Biochemist: Which surface of this IS110 family transposase from Rhodobacterales does our nanobody cover?

Structural biologist: A largely hydrophobic face of beta strands, with charged residues along its edges. All structures and binding effects here are computed, so they may be mistaken.

Biochemist: Here are the sequences, each numbered sequentially, without antibody numbering.

Target: MQDTTGIDISKPVLDAFQLATGEHRQFPNDKPGCKALMRWIGKAPARVVFEPTGPCHRLLEQSLTRAGIAIVKVKPRYTNGH

Starting nanobody: EVQLAESGGGLVEPGGSLRLSCAASGRNFDILLMGWGRQAPGKQRELVATIVDGGETTYVDSVKGRFTISRDNAKNTVYLQMNSLKPEDTAVYYCNALLKTRRGGLQASWGQGTQVTVSS

Here is the predicted structure of the unmutated complex.
Amino acid sequence: MQDTTGIDISKPVLDAFQLATGEHRQFPNDKPGCKALMRWIGKAPARVVFEPTGPCHRLLEQSLTRAGIAIVKVKPRYTNGH
Amino acid sequence: EVQLAESGGGLVEPGGSLRLSCAASGRNFDILLMGWGRQAPGKQRELVATIVDGGETTYVDSVKGRFTISRDNAKNTVYLQMNSLKPEDTAVYYCNALLKTRRGGLQASWGQGTQVTVSS
Repeated sequence: MQDTTGIDISKPVLDAFQLATGEHRQFPNDKPGCKALMRWIGKAPARVVFEPTGPCHRLLEQSLTRAGIAIVKVKPRYTNGH
Repeated sequence: EVQLAESGGGLVEPGGSLRLSCAASGRNFDILLMGWGRQAPGKQRELVATIVDGGETTYVDSVKGRFTISRDNAKNTVYLQMNSLKPEDTAVYYCNALLKTRRGGLQASWGQGTQVTVSS
């Protein structure tokens, strides 16, 4: 494991946070954007973490799977019971 | 806002052990992943170990078999047990986390760091 990238997925935007470096970068949520994100991650073997968001994560998941990048889907647990 | 507080660093001889702790505190957040990174003098930060909410762990190859990450969900605390320490493990160790806030936004957070020095 070299780095873990957390991605906040919305309809227009992928908002990516690299844990090791502390870097943050945004990409469009479309094919060119996913390609650019994977190039940015590909500086080291990587794992990607995101919350499933219905259809908005499909393209990203397809792109990561095709590239052989490990995916961990997580569900948040709110501290005050939500 | 969330605060990460590291403790347990210090000076230890080669072959020795230390246990680091990181407590997450604050309101209106949920933790998706916690972990530890480190930065040695003159080097870039690297991830050392992570643990996700489901208990899955990862480690950088240089510490496999020597370091163990664990989590106490009731205390929002993560631990790093470091055994068989070597001089090359000398670094500032940072707790890190991926968080989901009340508004639903994702963010990354890092603590202030705790110094680990391995020297004879």

Does mutating the binder's Ala108 to Pro improve or worsen binding?

Structural biologist: Neither; the prediction is neutral, so the starting design remains the current lead. Both side chains rest against target Phe17 from CDR3.

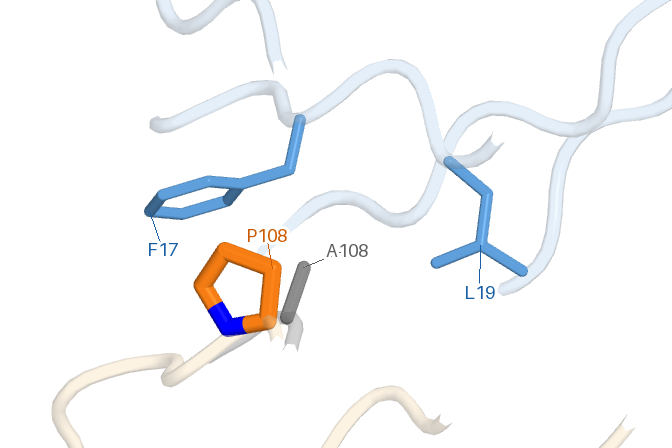
Binder Ala108 to Pro near target Phe17 and Leu19, with the old side chain gray, the new orange and target residues blue. The close-ups each come from a single predicted structure, whose polar contacts are dashed; some don't hold up in repeat predictions, and the text doesn't count them.

Biochemist: Should Asp53 to Leu, Tyr59 to Val and Leu98 to Ile bind worse?

Structural biologist: No, about the same, so the lead stays. Binder position 53, in CDR2, trades its salt bridge with target Arg77 for packing against that residue and Val74, perhaps an even exchange. Binder Ile98 keeps target Leu19 but loses Gly6.

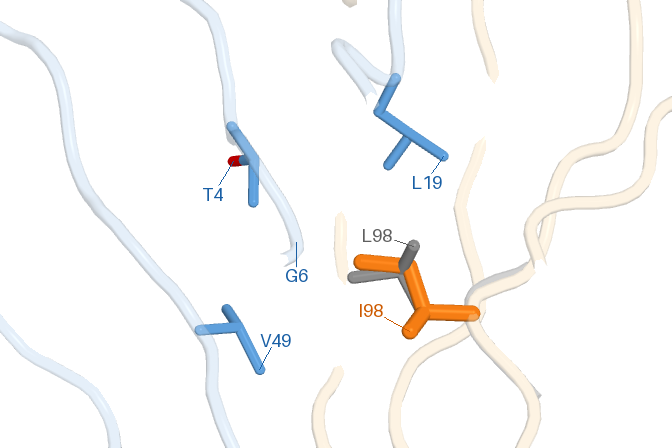
Binder Leu98 to Ile near target Gly6, Leu19 and Val49.

Biochemist: Is binding diminished by Tyr59 to Arg?

Structural biologist: It is predicted to be undiminished, and the lead stands. The tyrosine only grazes target Met1 and the arginine finds no lasting partner, suggesting a peripheral position.

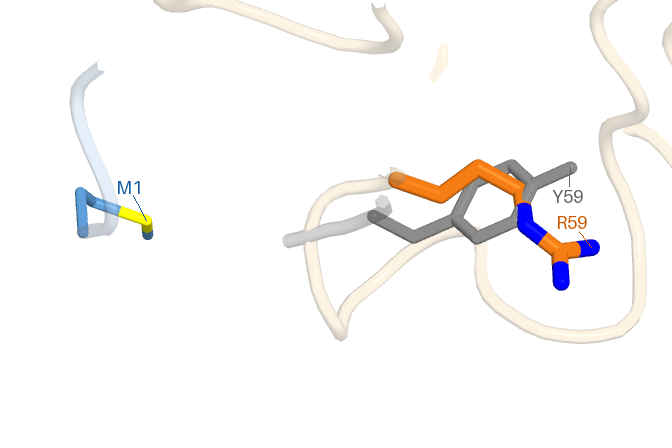
Binder Tyr59 to Arg near target Met1.

Biochemist: Do Phe29 to Pro, Asp30 to Tyr and Lys100 to Phe help or hurt?

Structural biologist: They look neutral and are not kept. The binder's CDR1 loses backbone contacts with target Tyr78 and Thr79, but its Tyr30 hydrogen-bonds to the backbone of target Lys75. Binder Phe100 replaces a salt bridge to target Glu51 with packing on Asp8, Glu51 and Arg77. Gains may offset losses.

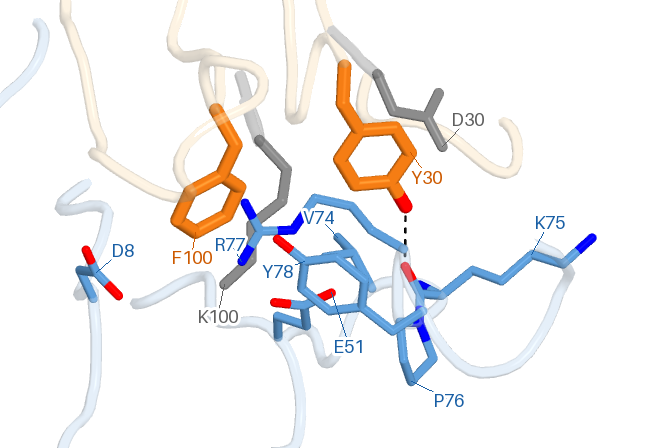
Binder Asp30 to Tyr and Lys100 to Phe near target Glu51, Lys75 and Arg77.

Biochemist: Should Asp30 to His bind worse than the current lead?

Structural biologist: No, it should bind better, and it becomes the lead. Aspartate hydrogen-bonds to the backbone of target Arg77 and Tyr78, whereas histidine bonds to target Glu51, plausibly a good partner for its ring NH. Binder Leu32 also gains packing on target Val49.

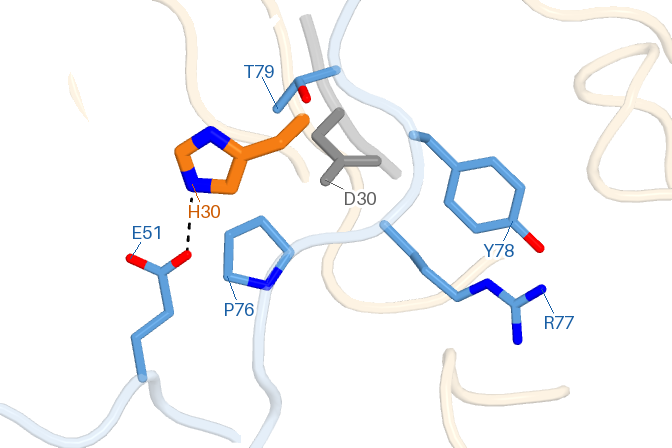
Binder Asp30 to His near target Glu51, Pro76 and Arg77.

Biochemist: Is binding diminished by Leu32 to Ala, Asp53 to Thr and Gly105 to Asp?

Structural biologist: Yes, in the prediction, so we drop them. No reliable pose emerges. Alanine may underfill the space against target Val49 and Val74, threonine cannot form a salt bridge with target Arg77, and the new aspartate may repel target Asp8.

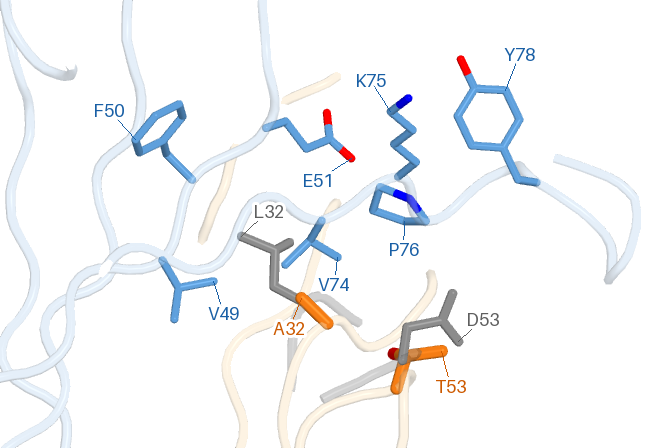
Binder Leu32 to Ala and Asp53 to Thr near target Val49, Glu51 and Val74.

Biochemist: Does Glu56 to Gln improve or worsen things?

Structural biologist: Neither, as modelled, so the lead holds. The glutamate brushes target Val72 and the glutamine brushes Val72 and Arg47, so the charge seems dispensable here.

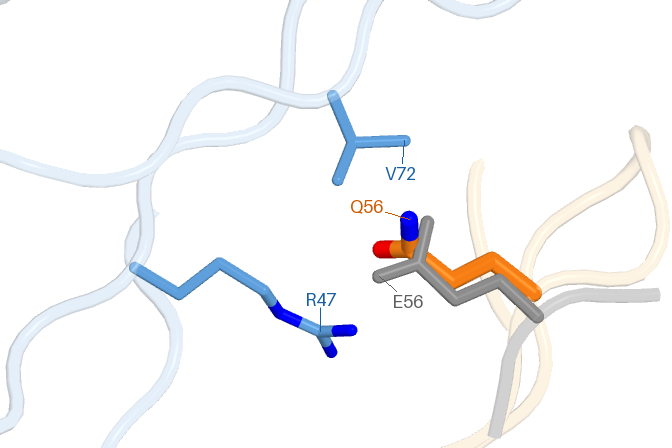
Binder Glu56 to Gln near target Arg47 and Val72.

Biochemist: Would Thr58 to Ser, Lys100 to Arg and Leu106 to His bind worse?

Structural biologist: Yes, they are expected to, and we discard them. The pose is uncertain. In the lead, binder Leu106 lies on target Gly6, Ile7, Asp8 and Phe17, a patch that may disfavor polar histidine. Binder Lys100 pairs with target Asp8 and Glu51, and arginine could fit differently.

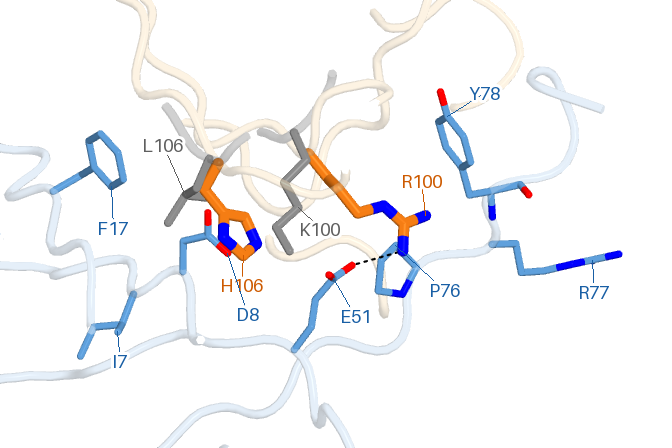
Binder Leu106 to His and Lys100 to Arg near target Asp8, Phe17 and Glu51.

Biochemist: Do Val52 to Asp, Leu98 to Ile and Ala108 to Pro diminish binding?

Structural biologist: No, predicted binding is enhanced, giving a new lead. Binder Ile98 spans target Phe17, Leu19 and Val49, where leucine touches Gly6 and Leu19, and binder Pro108 settles on target Phe17. Better hydrophobic coverage may help, but both mutations appear in earlier neutral steps. Binder Asp52 loses valine's contact with target Val72, so the cause is unclear.

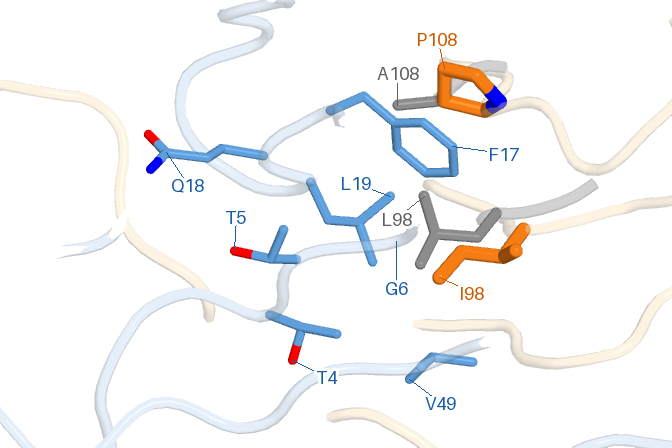
Binder Leu98 to Ile and Ala108 to Pro near target Phe17, Leu19 and Val49.

Biochemist: Is Thr58 to Gln better or worse?

Structural biologist: It looks neutral and is not adopted. Threonine skims target Arg47, while glutamine packs against it and forms a hydrogen bond, which may merely replace one with water.

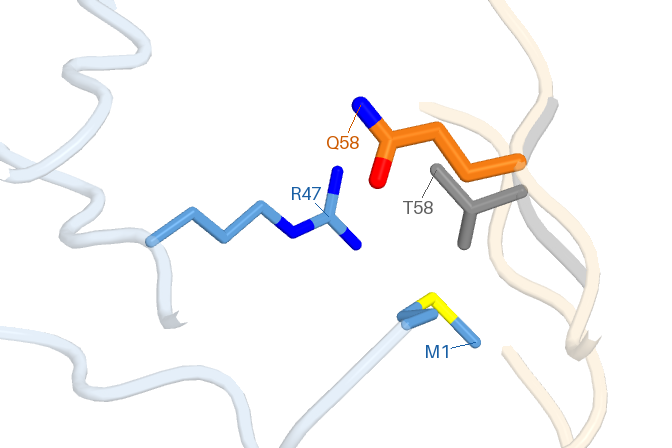
Binder Thr58 to Gln near target Met1 and Arg47.

Biochemist: Should Thr50 to Trp, Ala97 to Val and Pro108 to Leu bind worse?

Structural biologist: Yes, they should bind far worse, so the lead stays. No dependable pose is found. Binder Thr50 hydrogen-bonds to target Arg47, and tryptophan may be too bulky there. The other mutations could crowd target Leu19 and Phe17.

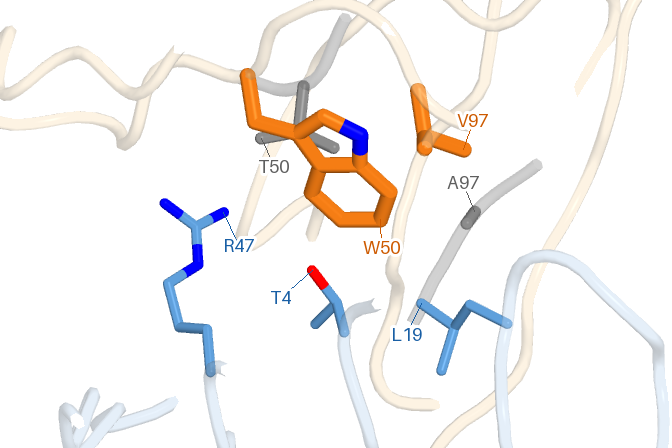
Binder Thr50 to Trp and Ala97 to Val near target Thr4, Leu19 and Arg47.

Biochemist: Is binding diminished with His30 to Trp, Leu106 to Lys and Pro108 to Phe?

Structural biologist: Yes, the predicted loss is large, and we reject them. Without a trustworthy pose I can only infer: lysine brings charge to leucine's site on target Phe17 and Phe50, and the new rings may crowd target Pro76 and Phe17.

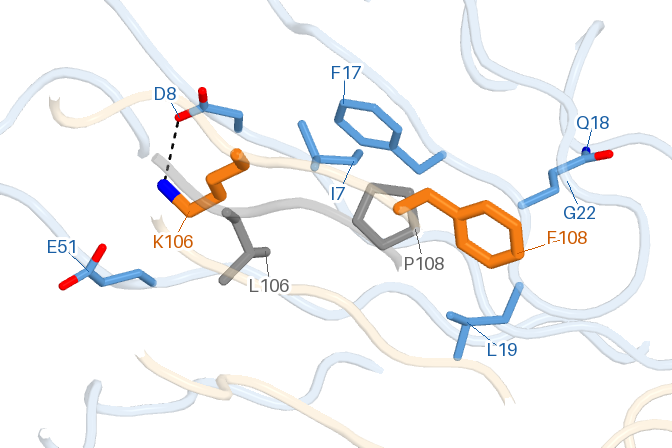
Binder Leu106 to Lys and Pro108 to Phe near target Asp8, Phe17 and Leu19.

Biochemist: Do His30 to Asp, Leu32 to Pro and Thr58 to Trp improve or worsen binding?

Structural biologist: They greatly improve predicted binding, and this becomes the lead. Binder Asp30 forms a salt bridge with target Arg77, replacing histidine's backbone bond. Binder Pro32 keeps target Val74 but loses Pro76, and binder Trp58 reaches target Gln2 and Ala46. Target Arg47 releases binder Thr50 and gains a salt bridge from binder Asp52 and a backbone hydrogen bond with binder Glu56. No mutation can take sole credit, and the preference at position 30 apparently depends on context.

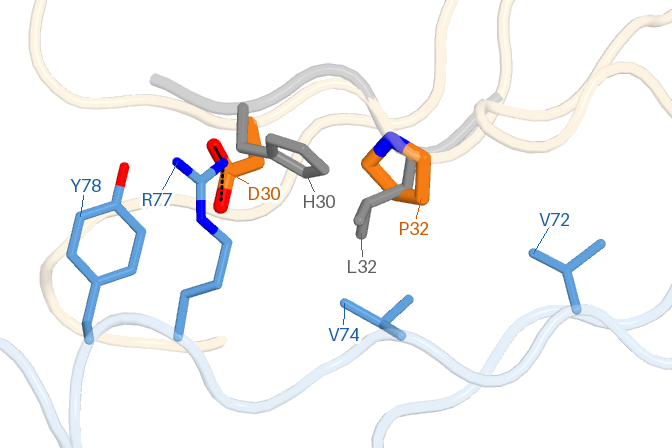
Binder His30 to Asp and Leu32 to Pro near target Val74 and Arg77, with the earlier binder overlaid on the new pose.

Biochemist: Would Asn28 to Ser, Pro32 to Glu and Gly105 to Thr bind worse?

Structural biologist: Yes, worse in the prediction, so they go. Binder Glu32 still meets target Val74, but a charge probably suits that nonpolar neighbor poorly. Binder Thr105 packs on target Asp8, while binder Lys100 loses packing on target Glu51.

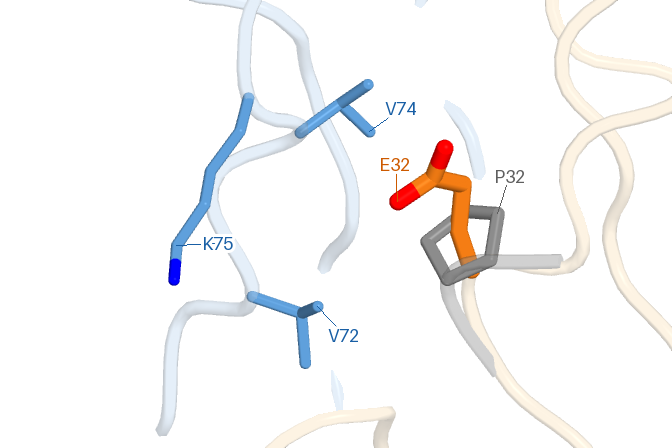
Binder Pro32 to Glu near target Val72, Val74 and Lys75.

Biochemist: Do Leu33 to Tyr, Arg102 to Asn and Pro108 to Ser diminish binding?

Structural biologist: Yes, modelled binding falls, and the lead holds. Unlike the loosely touching leucine, binder Tyr33 hydrogen-bonds to target Thr4 and packs on Leu19, Arg47 and Val49. Binder Ser108 still touches target Phe17. The contacts don't explain the loss.

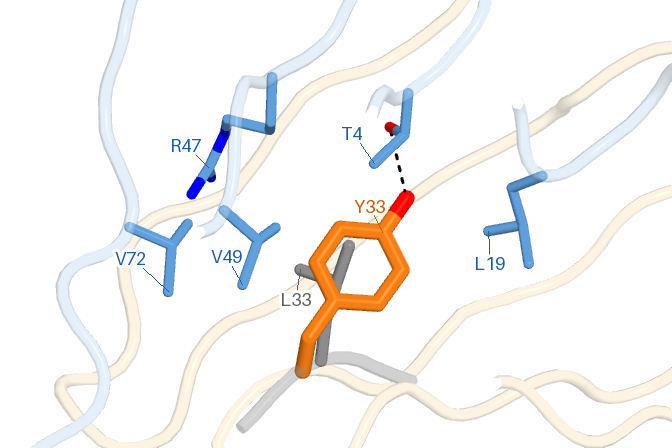
Binder Leu33 to Tyr near target Thr4, Leu19, Arg47 and Val49.

Biochemist: Do Phe29 to Val, Trp58 to Tyr and Ile98 to Thr help or hurt?

Structural biologist: They are predicted to hurt badly and are dropped. The model finds no convincing pose. Threonine puts a hydroxyl where isoleucine covers target Phe17, Leu19 and Val49, and tyrosine may cover target Gln2 and Ala46 less well than tryptophan.

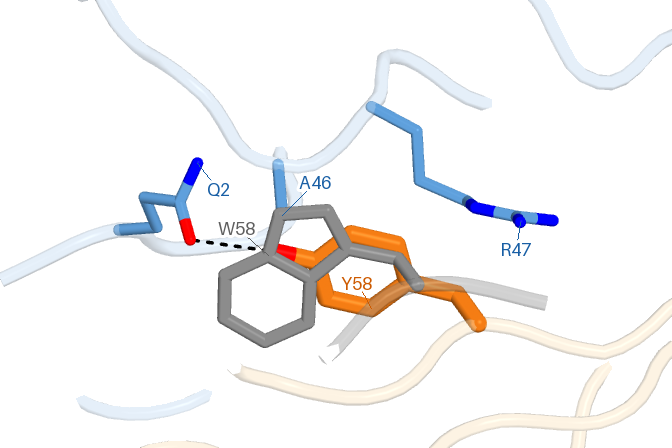
Binder Trp58 to Tyr near target Gln2, Ala46 and Arg47.

Biochemist: Should Asn28 to Thr, Ile98 to Val and Arg102 to Gln bind worse?

Structural biologist: Yes, they should, so the lead stays. Binder Val98, one carbon shorter, keeps target Phe17 but loses Leu19 and Val49. That is the likeliest cause, since the other two positions hardly meet the target.

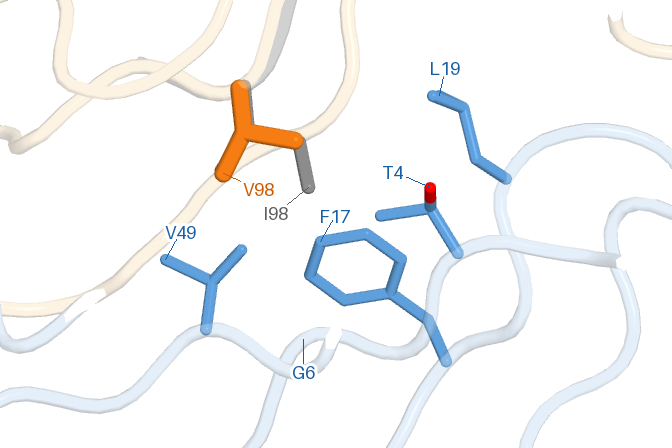
Binder Ile98 to Val near target Phe17, Leu19 and Val49.

Biochemist: Which design is best overall?

Structural biologist: The one from step thirteen, predicted to bind far better than the start. It carries Pro32, Asp52, Trp58, Ile98 and Pro108, with Asp30 restored.

Final nanobody: EVQLAESGGGLVEPGGSLRLSCAASGRNFDIPLMGWGRQAPGKQRELVATIDDGGETWYVDSVKGRFTISRDNAKNTVYLQMNSLKPEDTAVYYCNAILKTRRGGLQPSWGQGTQVTVSS

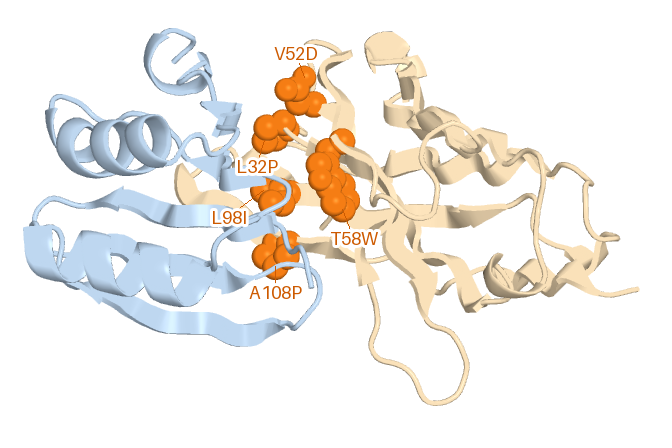
The final complex, target pale blue and binder pale orange, with side chains that differ from the start as orange spheres.

Biochemist: So what does this target want?

Structural biologist: The predictions favor nonpolar binder side chains, Ile98, Leu106 and Pro108, over the target's Phe17, Leu19 and Val49 patch, with framework Leu47 and Trp110 also on target Leu19. Around it, they favor binder Asp30, Asp52 and Lys100 opposite target Arg77, Arg47 and Glu51, respectively. Binder Pro32 covers target Val74, and the broad ring of binder Trp58 covers target Gln2 and Ala46.

They argue against smaller residues at binder position 98, polar ones at 106, a negative charge at 32 and bulk at 50 or 108, though each warning comes from combined mutations. Extra contacts alone do not ensure better predicted binding.